# Substitutions in a minibinder against a Bacteroidales acyltransferase

Target, an acyltransferase from Bacteroidales: MGKNTVINFGCYLDNRRGIYIGNNVGIAHNTKIYTLGHDLNDPKFSTKGAPVYIEDDVFIFSNALVMPGVTVGEGAIVLAGSVVTKNVEPWTIVGGNPAKKIRERNRDIDYKQVYRYWFAL

Starting minibinder: SRARREGNEALDELRDLIKAGKKSDGRVKISDIKSVLRKLRDIARSAGDQARADMYQDAVSFFKHYGIKSMPAEDAEEMLSLLENVVNN

Modelled complex:
Amino acid sequence: MGKNTVINFGCYLDNRRGIYIGNNVGIAHNTKIYTLGHDLNDPKFSTKGAPVYIEDDVFIFSNALVMPGVTVGEGAIVLAGSVVTKNVEPWTIVGGNPAKKIRERNRDIDYKQVYRYWFAL
Amino acid sequence: SRARREGNEALDELRDLIKAGKKSDGRVKISDIKSVLRKLRDIARSAGDQARADMYQDAVSFFKHYGIKSMPAEDAEEMLSLLENVVNN
């Protein structure tokens, strides 16, 4: 776990296949990261796992779910309640279930991009 | 409702901070913004509104992560306008 990285209360980190977290990462409360699960497409219903990588400067909002084998790219933002089943491109904002790219992240005024999505109704 | 009234009182604090910032360096401290958000969170928790409480807590956590010390008063005004809608709707 890197420098200046904060994992808030209520998070669940299943690192049985490895969770690798970079620097300046924020993970908000009640977010869950899995590296093991069952492959529902496998006729034997076998356990399937792969490591998760959370790269530098990522922020994951509350109550998100990150699935095995996902890399969350540098500077990405994962919105609250998202279910991340595929890799997240660096410097993007993703949301939903399954999580999809909403837009590029503007580094210069990032707090405005985020609160406009959150407090806007 | 009591939650709406108390919420608007907390937002009045933010409005006053914005006015003060405009008269000084044109900025509002992030620590002051987080204090208001925590009040909103606690009000929502007391009313049993976990969705709003989570929203306010996420904002606190994000500003802590982002690490900036202040924002322009104009940006705080936009955020206040959005928060007024959240508190009253």
């Amino acid at each position: 776990m890197g420098k200046n990285t904060v994992i808030n209360f209520g998070c669940y980190l299943d690192n049985r296949r490895g969770i690798y977290i970079g620097n300046n990462v924020g993970i908000a409360h009640n977010t869950k990261i899995y590296t093991l699960g069952h492959d529902l497409n496998d006729p034997k219903f076998s356990t399937k796992g792969a490591p998760v990588y959370i790269e530098d400067d990522v922020f994951i909002f509350s109550n998100a779910l990150v699935m095995p084998g996902v890399t969350v790219g540098e500077g990405a933002i994962v919105l609250a309640g998202s279910v991340v089943t595929k890799n997240v491109e660096p410097w993007t904002i993703v949301g939903g279930n399954p999580a999809k790219k909403i837009r590029e992240r503007n580094r210069d005024i990032d707090y405005k991009q985020v609160y406009r999505y959150w407090f806007a109704l | 409702s009591r939650a709406r009234r108390e919420g608007n009182e907390a937002l009045d604090e933010l409005r006053d901070l914005i006015k003060a910032g405009k008269k000084s360096d044109g900025r509002v401290k992030i620590s002051d913004i987080k204090s208001v958000l925590r009040k909103l969170r606690d009000i929502a928790r007391s009313a049993g509104d976990q969705a709003r409480a989570d929203m306010y807590q996420d904002a606190v956590s994000f500003f802590k992560h982002y690490g900036i010390k202040s924002m322009p008063a104009e940006d705080a005004e936009e955020m206040l306008s959005l928060l007024e809608n959240v508190v009253n709707n």

All structures and binding outcomes here are computed, and none has been checked by experiment.

## 1. Position 75

What does glutamate in place of Asp75 do in the binder's fourth helix?

The modelled interaction gets weaker, and the starting design remains the parent. Aspartate forms a salt bridge with target Lys112, packs against Tyr111 and Lys112, and hydrogen-bonds to Tyr111 and, through its backbone, Tyr115. Glutamate keeps only the hydrogen bond to Tyr111. The charge is unchanged, so the extra length probably spoils the fit.

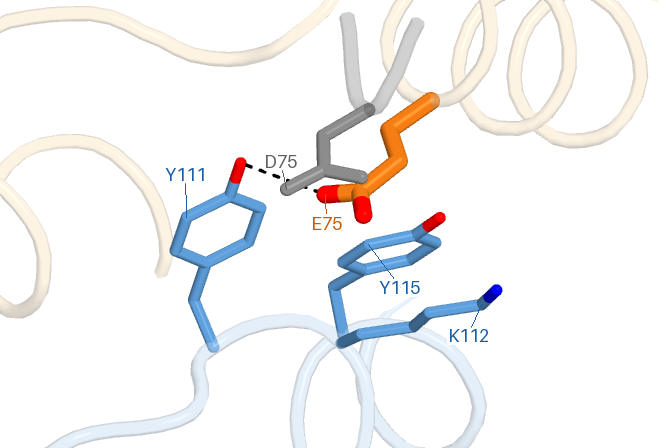
Glutamate in place of Asp75, with the old side chain gray, the new one orange, and target Tyr111, Lys112 and Tyr115 blue. Each close-up shows one of several predicted models, with close polar atoms joined by dashes; the text goes by what most predictions agree on, which may be fewer bonds.

## 2. Position 82

How does phenylalanine in place of Leu82, in the same helix, compare?

Predicted binding is about the same, and the parent stays. Both side chains rest against target Tyr115 and Phe119, and the ring trades Ala120 for Arg116. Elsewhere, binder Met55 gains contact with target Leu121, while binder His65 loses its hydrogen bond to target Gly26. Either hydrophobic side chain seems to suit this aromatic patch.

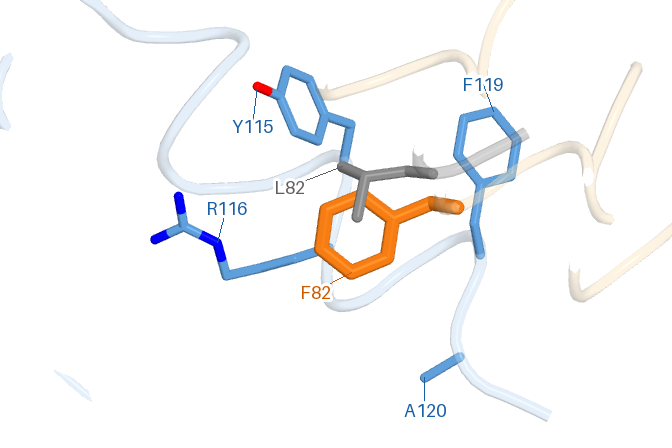
Phenylalanine in place of Leu82, beside target Tyr115, Arg116, Phe119 and Ala120.

## 3. Positions 61, 62, 66 and 75

What follows from glutamate in place of Ser61, tyrosine in place of Phe62, phenylalanine in place of Tyr66 and lysine in place of Asp75?

This candidate is a far poorer predicted binder, with no reliable bound arrangement. In the parent, Phe62 sits among target Phe59, Phe61, Ile77 and Val114, where a hydroxyl could be costly to bury. Lysine at 75 might also repel target Lys112. The effects cannot be separated.

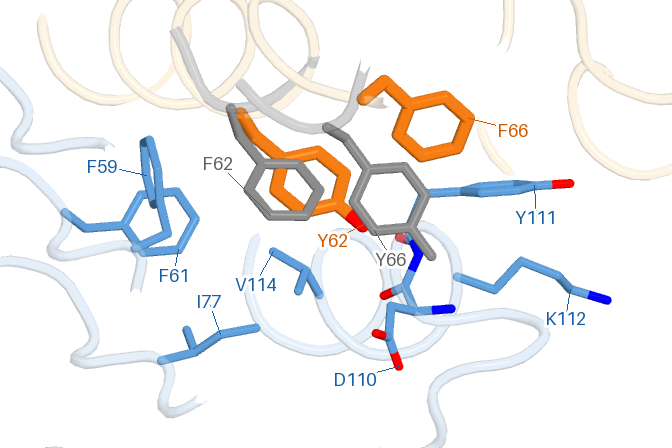
Tyrosine in place of Phe62 and phenylalanine in place of Tyr66, overlaid on the parent's pose near target Phe59, Phe61, Tyr111 and Val114.

## 4. Positions 58, 75, 85 and 86

What about histidine in place of Asp58, leucine in place of Asp75, methionine in place of Asn85 and phenylalanine in place of Val86?

The set is computed to be very unfavorable, leaving the binder's placement uncertain. The parent's Asp58, in the third helix, hydrogen-bonds to the side chain and backbone of target Ser62. Histidine may not reproduce that geometry, and leucine cannot form a salt bridge with target Lys112, though neither change is isolated.

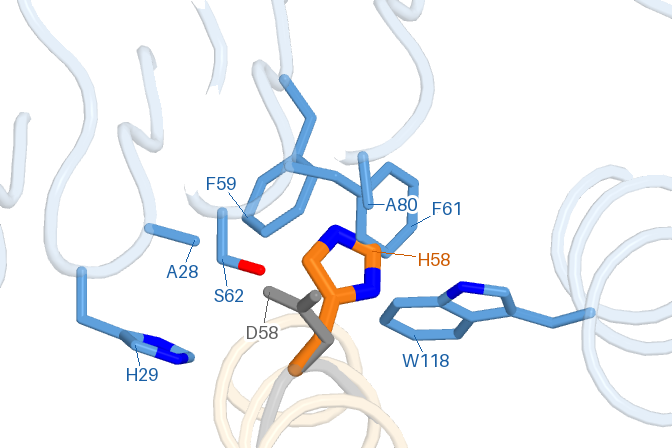
Histidine in place of Asp58, overlaid on the parent's pose near target His29, Phe61 and Ser62.

## 5. Positions 58, 59, 75 and 78

How does the binder fare with phenylalanine in place of both Asp58 and Asp75, tyrosine in place of Ala59 and aspartate in place of Glu78?

It is predicted to bind far more weakly, and no dependable complex emerges. Rings replace the hydrogen-bonding aspartates, tyrosine may crowd target Trp118, and a shorter acid at 78 may miss the salt bridge with target Arg116. Any of these could contribute.

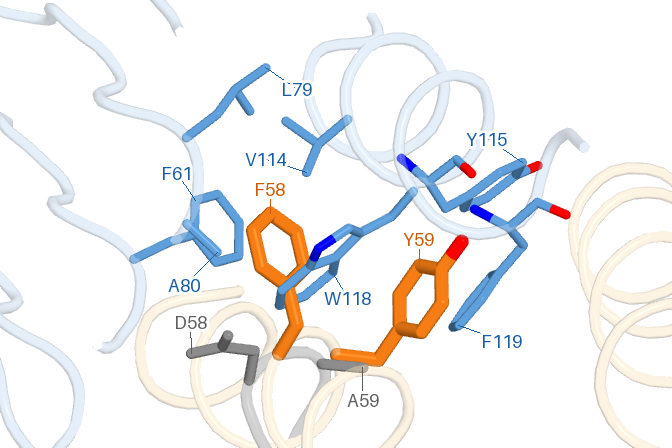
Phenylalanine in place of Asp58 and tyrosine in place of Ala59, overlaid on the parent's pose near target Phe61, Trp118 and Phe119.

## 6. Positions 57, 58, 71 and 83

What comes of leucine in place of Gln57, histidine in place of Asp58, isoleucine in place of Met71 and tyrosine in place of Leu83?

The modelled interaction gets much weaker, with no trustworthy placement. The original residues touch target His29, Ser62, Tyr111 and Phe119, respectively, so much of the interface changes at once. Losing binder Asp58 is again a plausible but unproven cause.

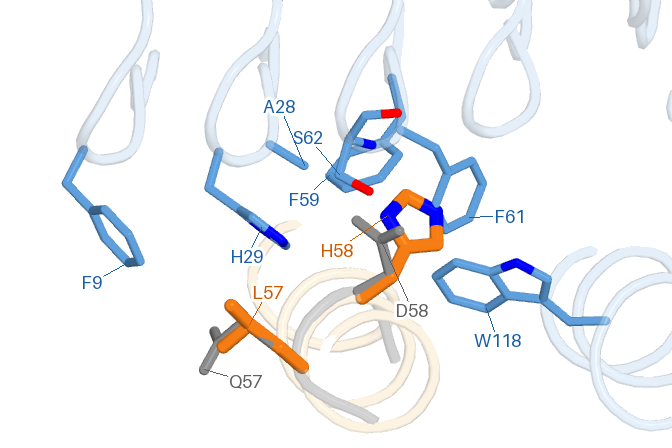
Histidine in place of Asp58 and leucine in place of Gln57, overlaid on the parent's pose near target Phe9, His29 and Ser62.

## 7. Position 85

What is the effect of leucine in place of Asn85, in the fourth helix?

It is predicted to be very harmful, and the binder cannot be placed with confidence. Asparagine only grazes target Leu121, so the contacts do not explain a loss this large.

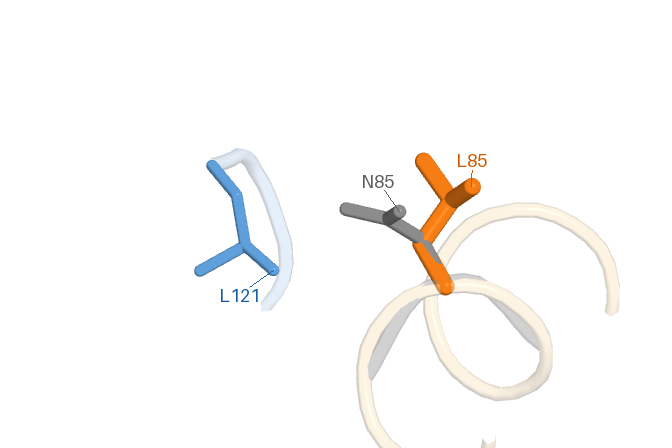
Leucine in place of Asn85, overlaid on the parent's pose near target Leu121.

## 8. Position 63

How does isoleucine in place of Phe63, in the third helix, perform?

The candidate is a much poorer predicted binder, without a convincing bound position. Phenylalanine lies against target Tyr111. Isoleucine is also hydrophobic, but its shorter, branched shape probably cannot stand in for a flat ring.

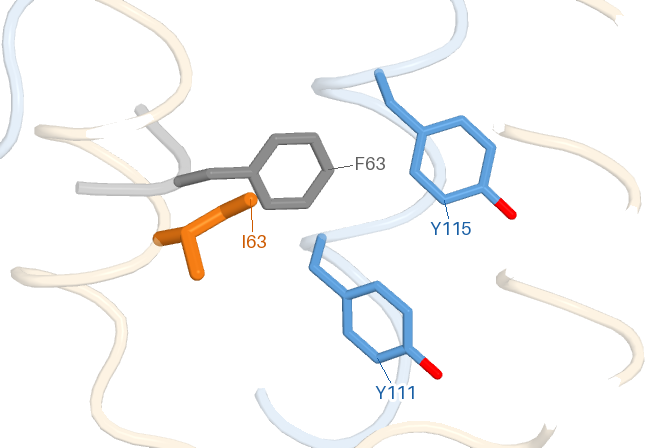
Isoleucine in place of Phe63, with target Tyr111 and Tyr115.

## 9. Position 59

What does valine in place of Ala59, also in the third helix, do?

The candidate is predicted to bind far more tightly and becomes the parent. Alanine touches only target Trp118, whereas valine also reaches Phe119. Binder Tyr66 and Met71 gain packing against target Arg105 and Tyr115, respectively. The added methyl groups probably fill spare room beside the target's rings without crowding them.

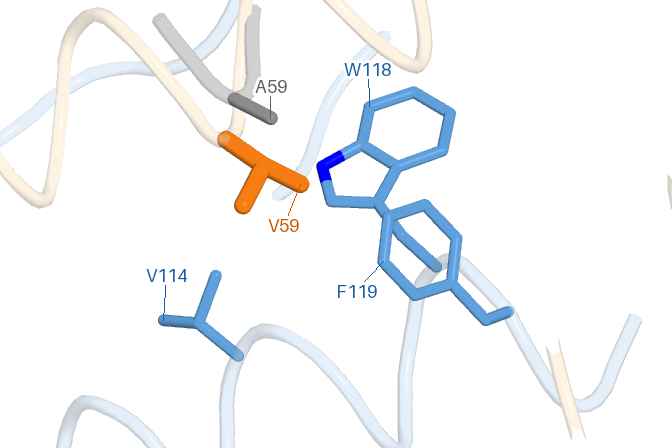
Valine in place of Ala59, beside target Val114, Trp118 and Phe119.

## 10. Positions 56, 57, 68 and 78

With Val59 carried forward, what follows from phenylalanine in place of Tyr56, methionine in place of Gln57, glutamate in place of Ile68 and leucine in place of Glu78?

The combination is computed to be strongly unfavorable and yields no reliable complex. Leucine cannot keep Glu78's salt bridge with target Arg116, and glutamate puts a charge where the binder's loop meets the ring of target Tyr111. Both are possible causes.

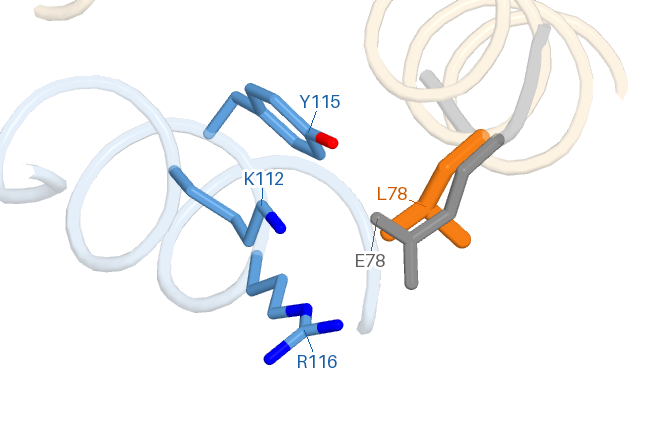
Leucine in place of Glu78, overlaid on the parent's pose near target Lys112, Tyr115 and Arg116.

## 11. Positions 58, 68, 71 and 82

What about glutamate in place of Asp58, methionine in place of Ile68, tryptophan in place of Met71 and asparagine in place of Leu82?

Predicted binding is much weaker, and the bound geometry is uncertain. A longer acid may misalign with target Ser62, tryptophan may crowd target Tyr111 and Tyr115, and asparagine offers target Phe119 little hydrophobic surface. Their individual shares are unknown.

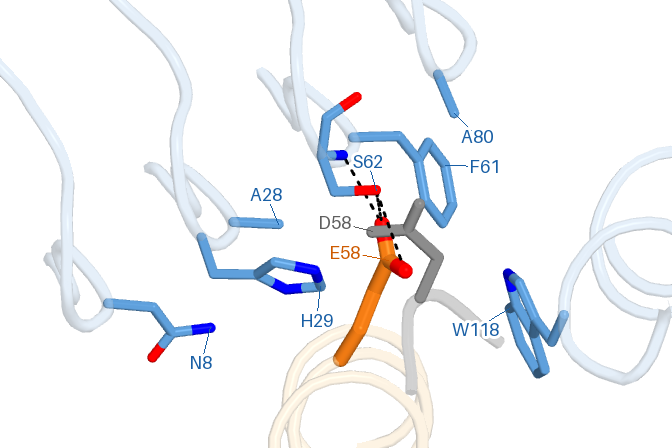
Glutamate in place of Asp58, with target His29, Phe61, Ser62 and Trp118.

## 12. Position 51

How does arginine in place of Ala51, in the third helix, compare?

It gives a poorer predicted binder, so the parent stands. Neither side chain makes lasting contact with the target, which leaves the decline unexplained.

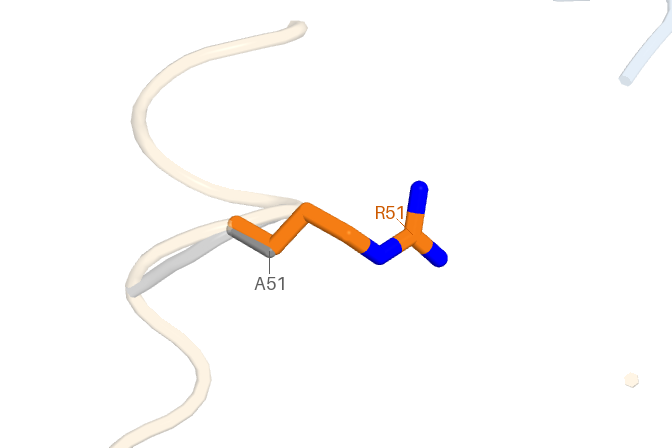
Arginine in place of Ala51, with no target residue close enough to draw.

## 13. Position 78

What happens with glutamine in place of Glu78, in the fourth helix?

The modelled interaction gets far weaker. Glutamine hydrogen-bonds to target Tyr115 and Arg116, but lacks glutamate's salt bridge with Arg116 and its packing against Tyr115. Other contacts come and go, including a lost hydrogen bond from binder Asp54 to target Asn63. Since the two side chains are similar in size, the negative charge probably matters.

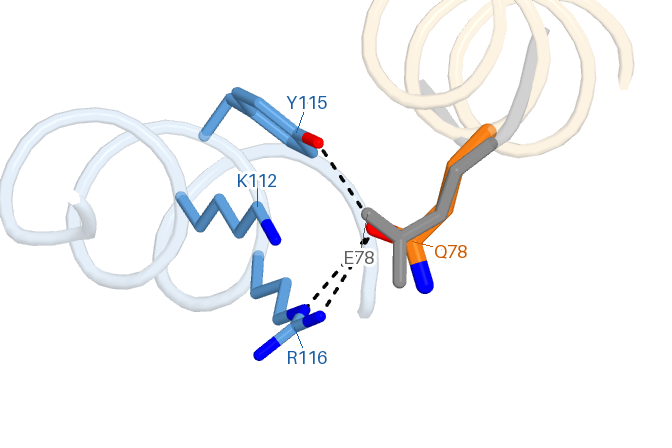
Glutamine in place of Glu78, beside target Lys112, Tyr115 and Arg116.

## 14. Positions 71, 79, 82 and 83

What comes of isoleucine in place of Met71, valine in place of Met79, tryptophan in place of Leu82 and tyrosine in place of Leu83?

Together they are predicted to be very harmful, with no dependable placement. The parent's methionines and leucines cover target Tyr111, Tyr115 and Phe119. Shorter branched residues could leave gaps while larger rings could clash, but no single substitution can be blamed.

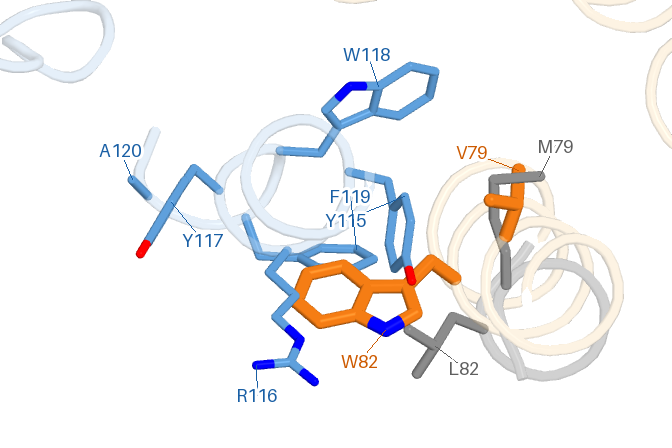
Tryptophan in place of Leu82 and valine in place of Met79, with target Tyr115, Arg116, Trp118 and Phe119.

## 15. Position 82

What does aspartate in place of Leu82 do?

The candidate is predicted to bind much more weakly, and its position on the target is unresolved. Leucine nestles against target Tyr115, Phe119 and Ala120. Given that phenylalanine is tolerated here, the site probably needs nonpolar bulk that a short, charged side chain cannot supply.

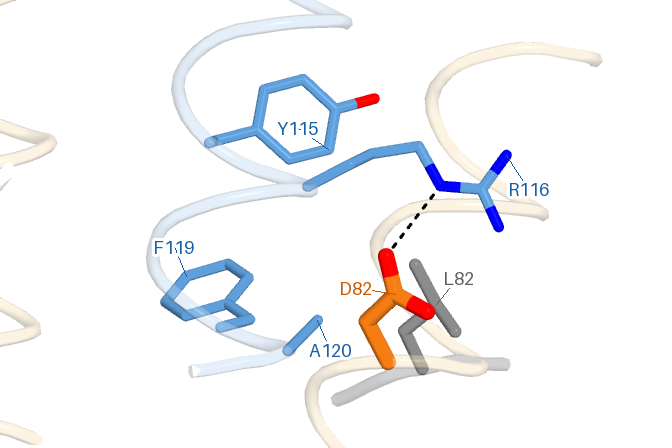
Aspartate in place of Leu82, with target Tyr115, Arg116, Phe119 and Ala120.

## 16. Positions 27, 30, 45 and 51

How does the binder fare with lysine in place of both Arg27 and Arg45, methionine in place of Ile30 and arginine in place of Ala51?

It is a better predicted binder and becomes the parent. These positions, in the first strand and the second and third helices, make no persistent target contact before or after. Elsewhere, binder Gln57, Val59 and Phe63 gain packing against target Phe9, Val114 and Tyr115, respectively. Binder Phe62 loses target Ile77, and binder Tyr66 loses target Asp57 and Phe59. The benefit is presumably indirect and belongs to the set, since Arg51 alone is computed to be unfavorable.

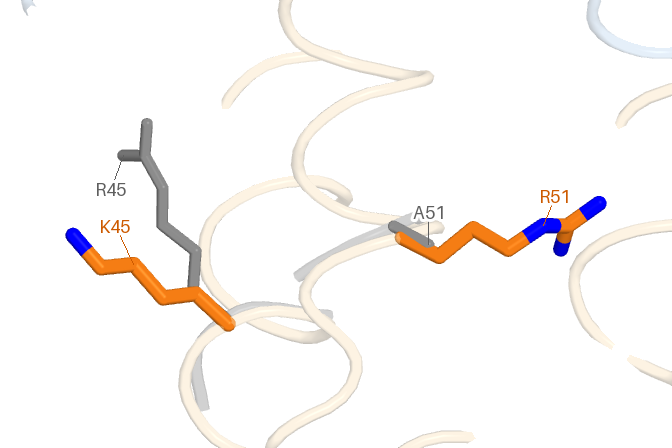
Lysine in place of Arg45 and arginine in place of Ala51, with no target residue close enough to draw.

## What the predictions favor

The best design carries Lys27, Met30, Lys45, Arg51 and Val59, and is predicted to bind far more tightly than the starting minibinder.

Its sequence: SRARREGNEALDELRDLIKAGKKSDGKVKMSDIKSVLRKLRDIAKSAGDQRRADMYQDVVSFFKHYGIKSMPAEDAEEMLSLLENVVNN

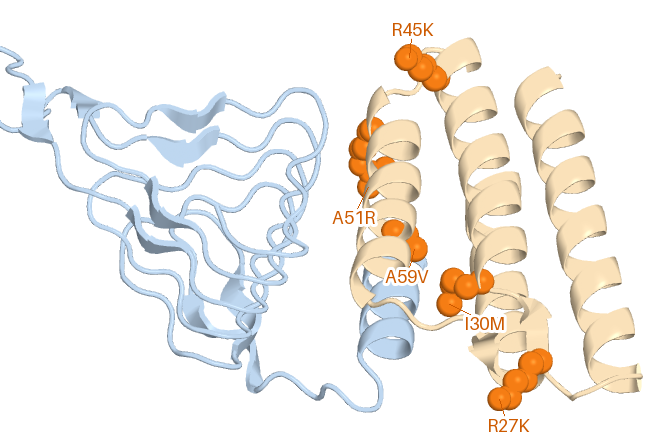
The final complex, with the target pale blue, the binder pale orange and the side chains that differ from the start as orange spheres.

The binder's third and fourth helices carry most of the modelled interface, presenting hydrophobic side chains to target Tyr111, Tyr115, Trp118 and Phe119. Single substitutions favor valine over alanine at binder position 59, phenylalanine over isoleucine at 63, and leucine or phenylalanine at 82. Binder Phe62, Ile68, Met71, Met79 and Leu83 add nonpolar packing, though none is varied alone.

The predictions also favor precisely placed acids on the binder: Asp75 for target Lys112, Glu78 for target Arg116 and, less certainly, Asp58 for target Ser62. They argue against lengthening the acid at 75, neutralizing 78, or putting aspartate at 82 or leucine at 85. Every candidate that changes several interface residues together is a far poorer predicted binder, while the largest computed gain comes from modestly enlarging one hydrophobic side chain.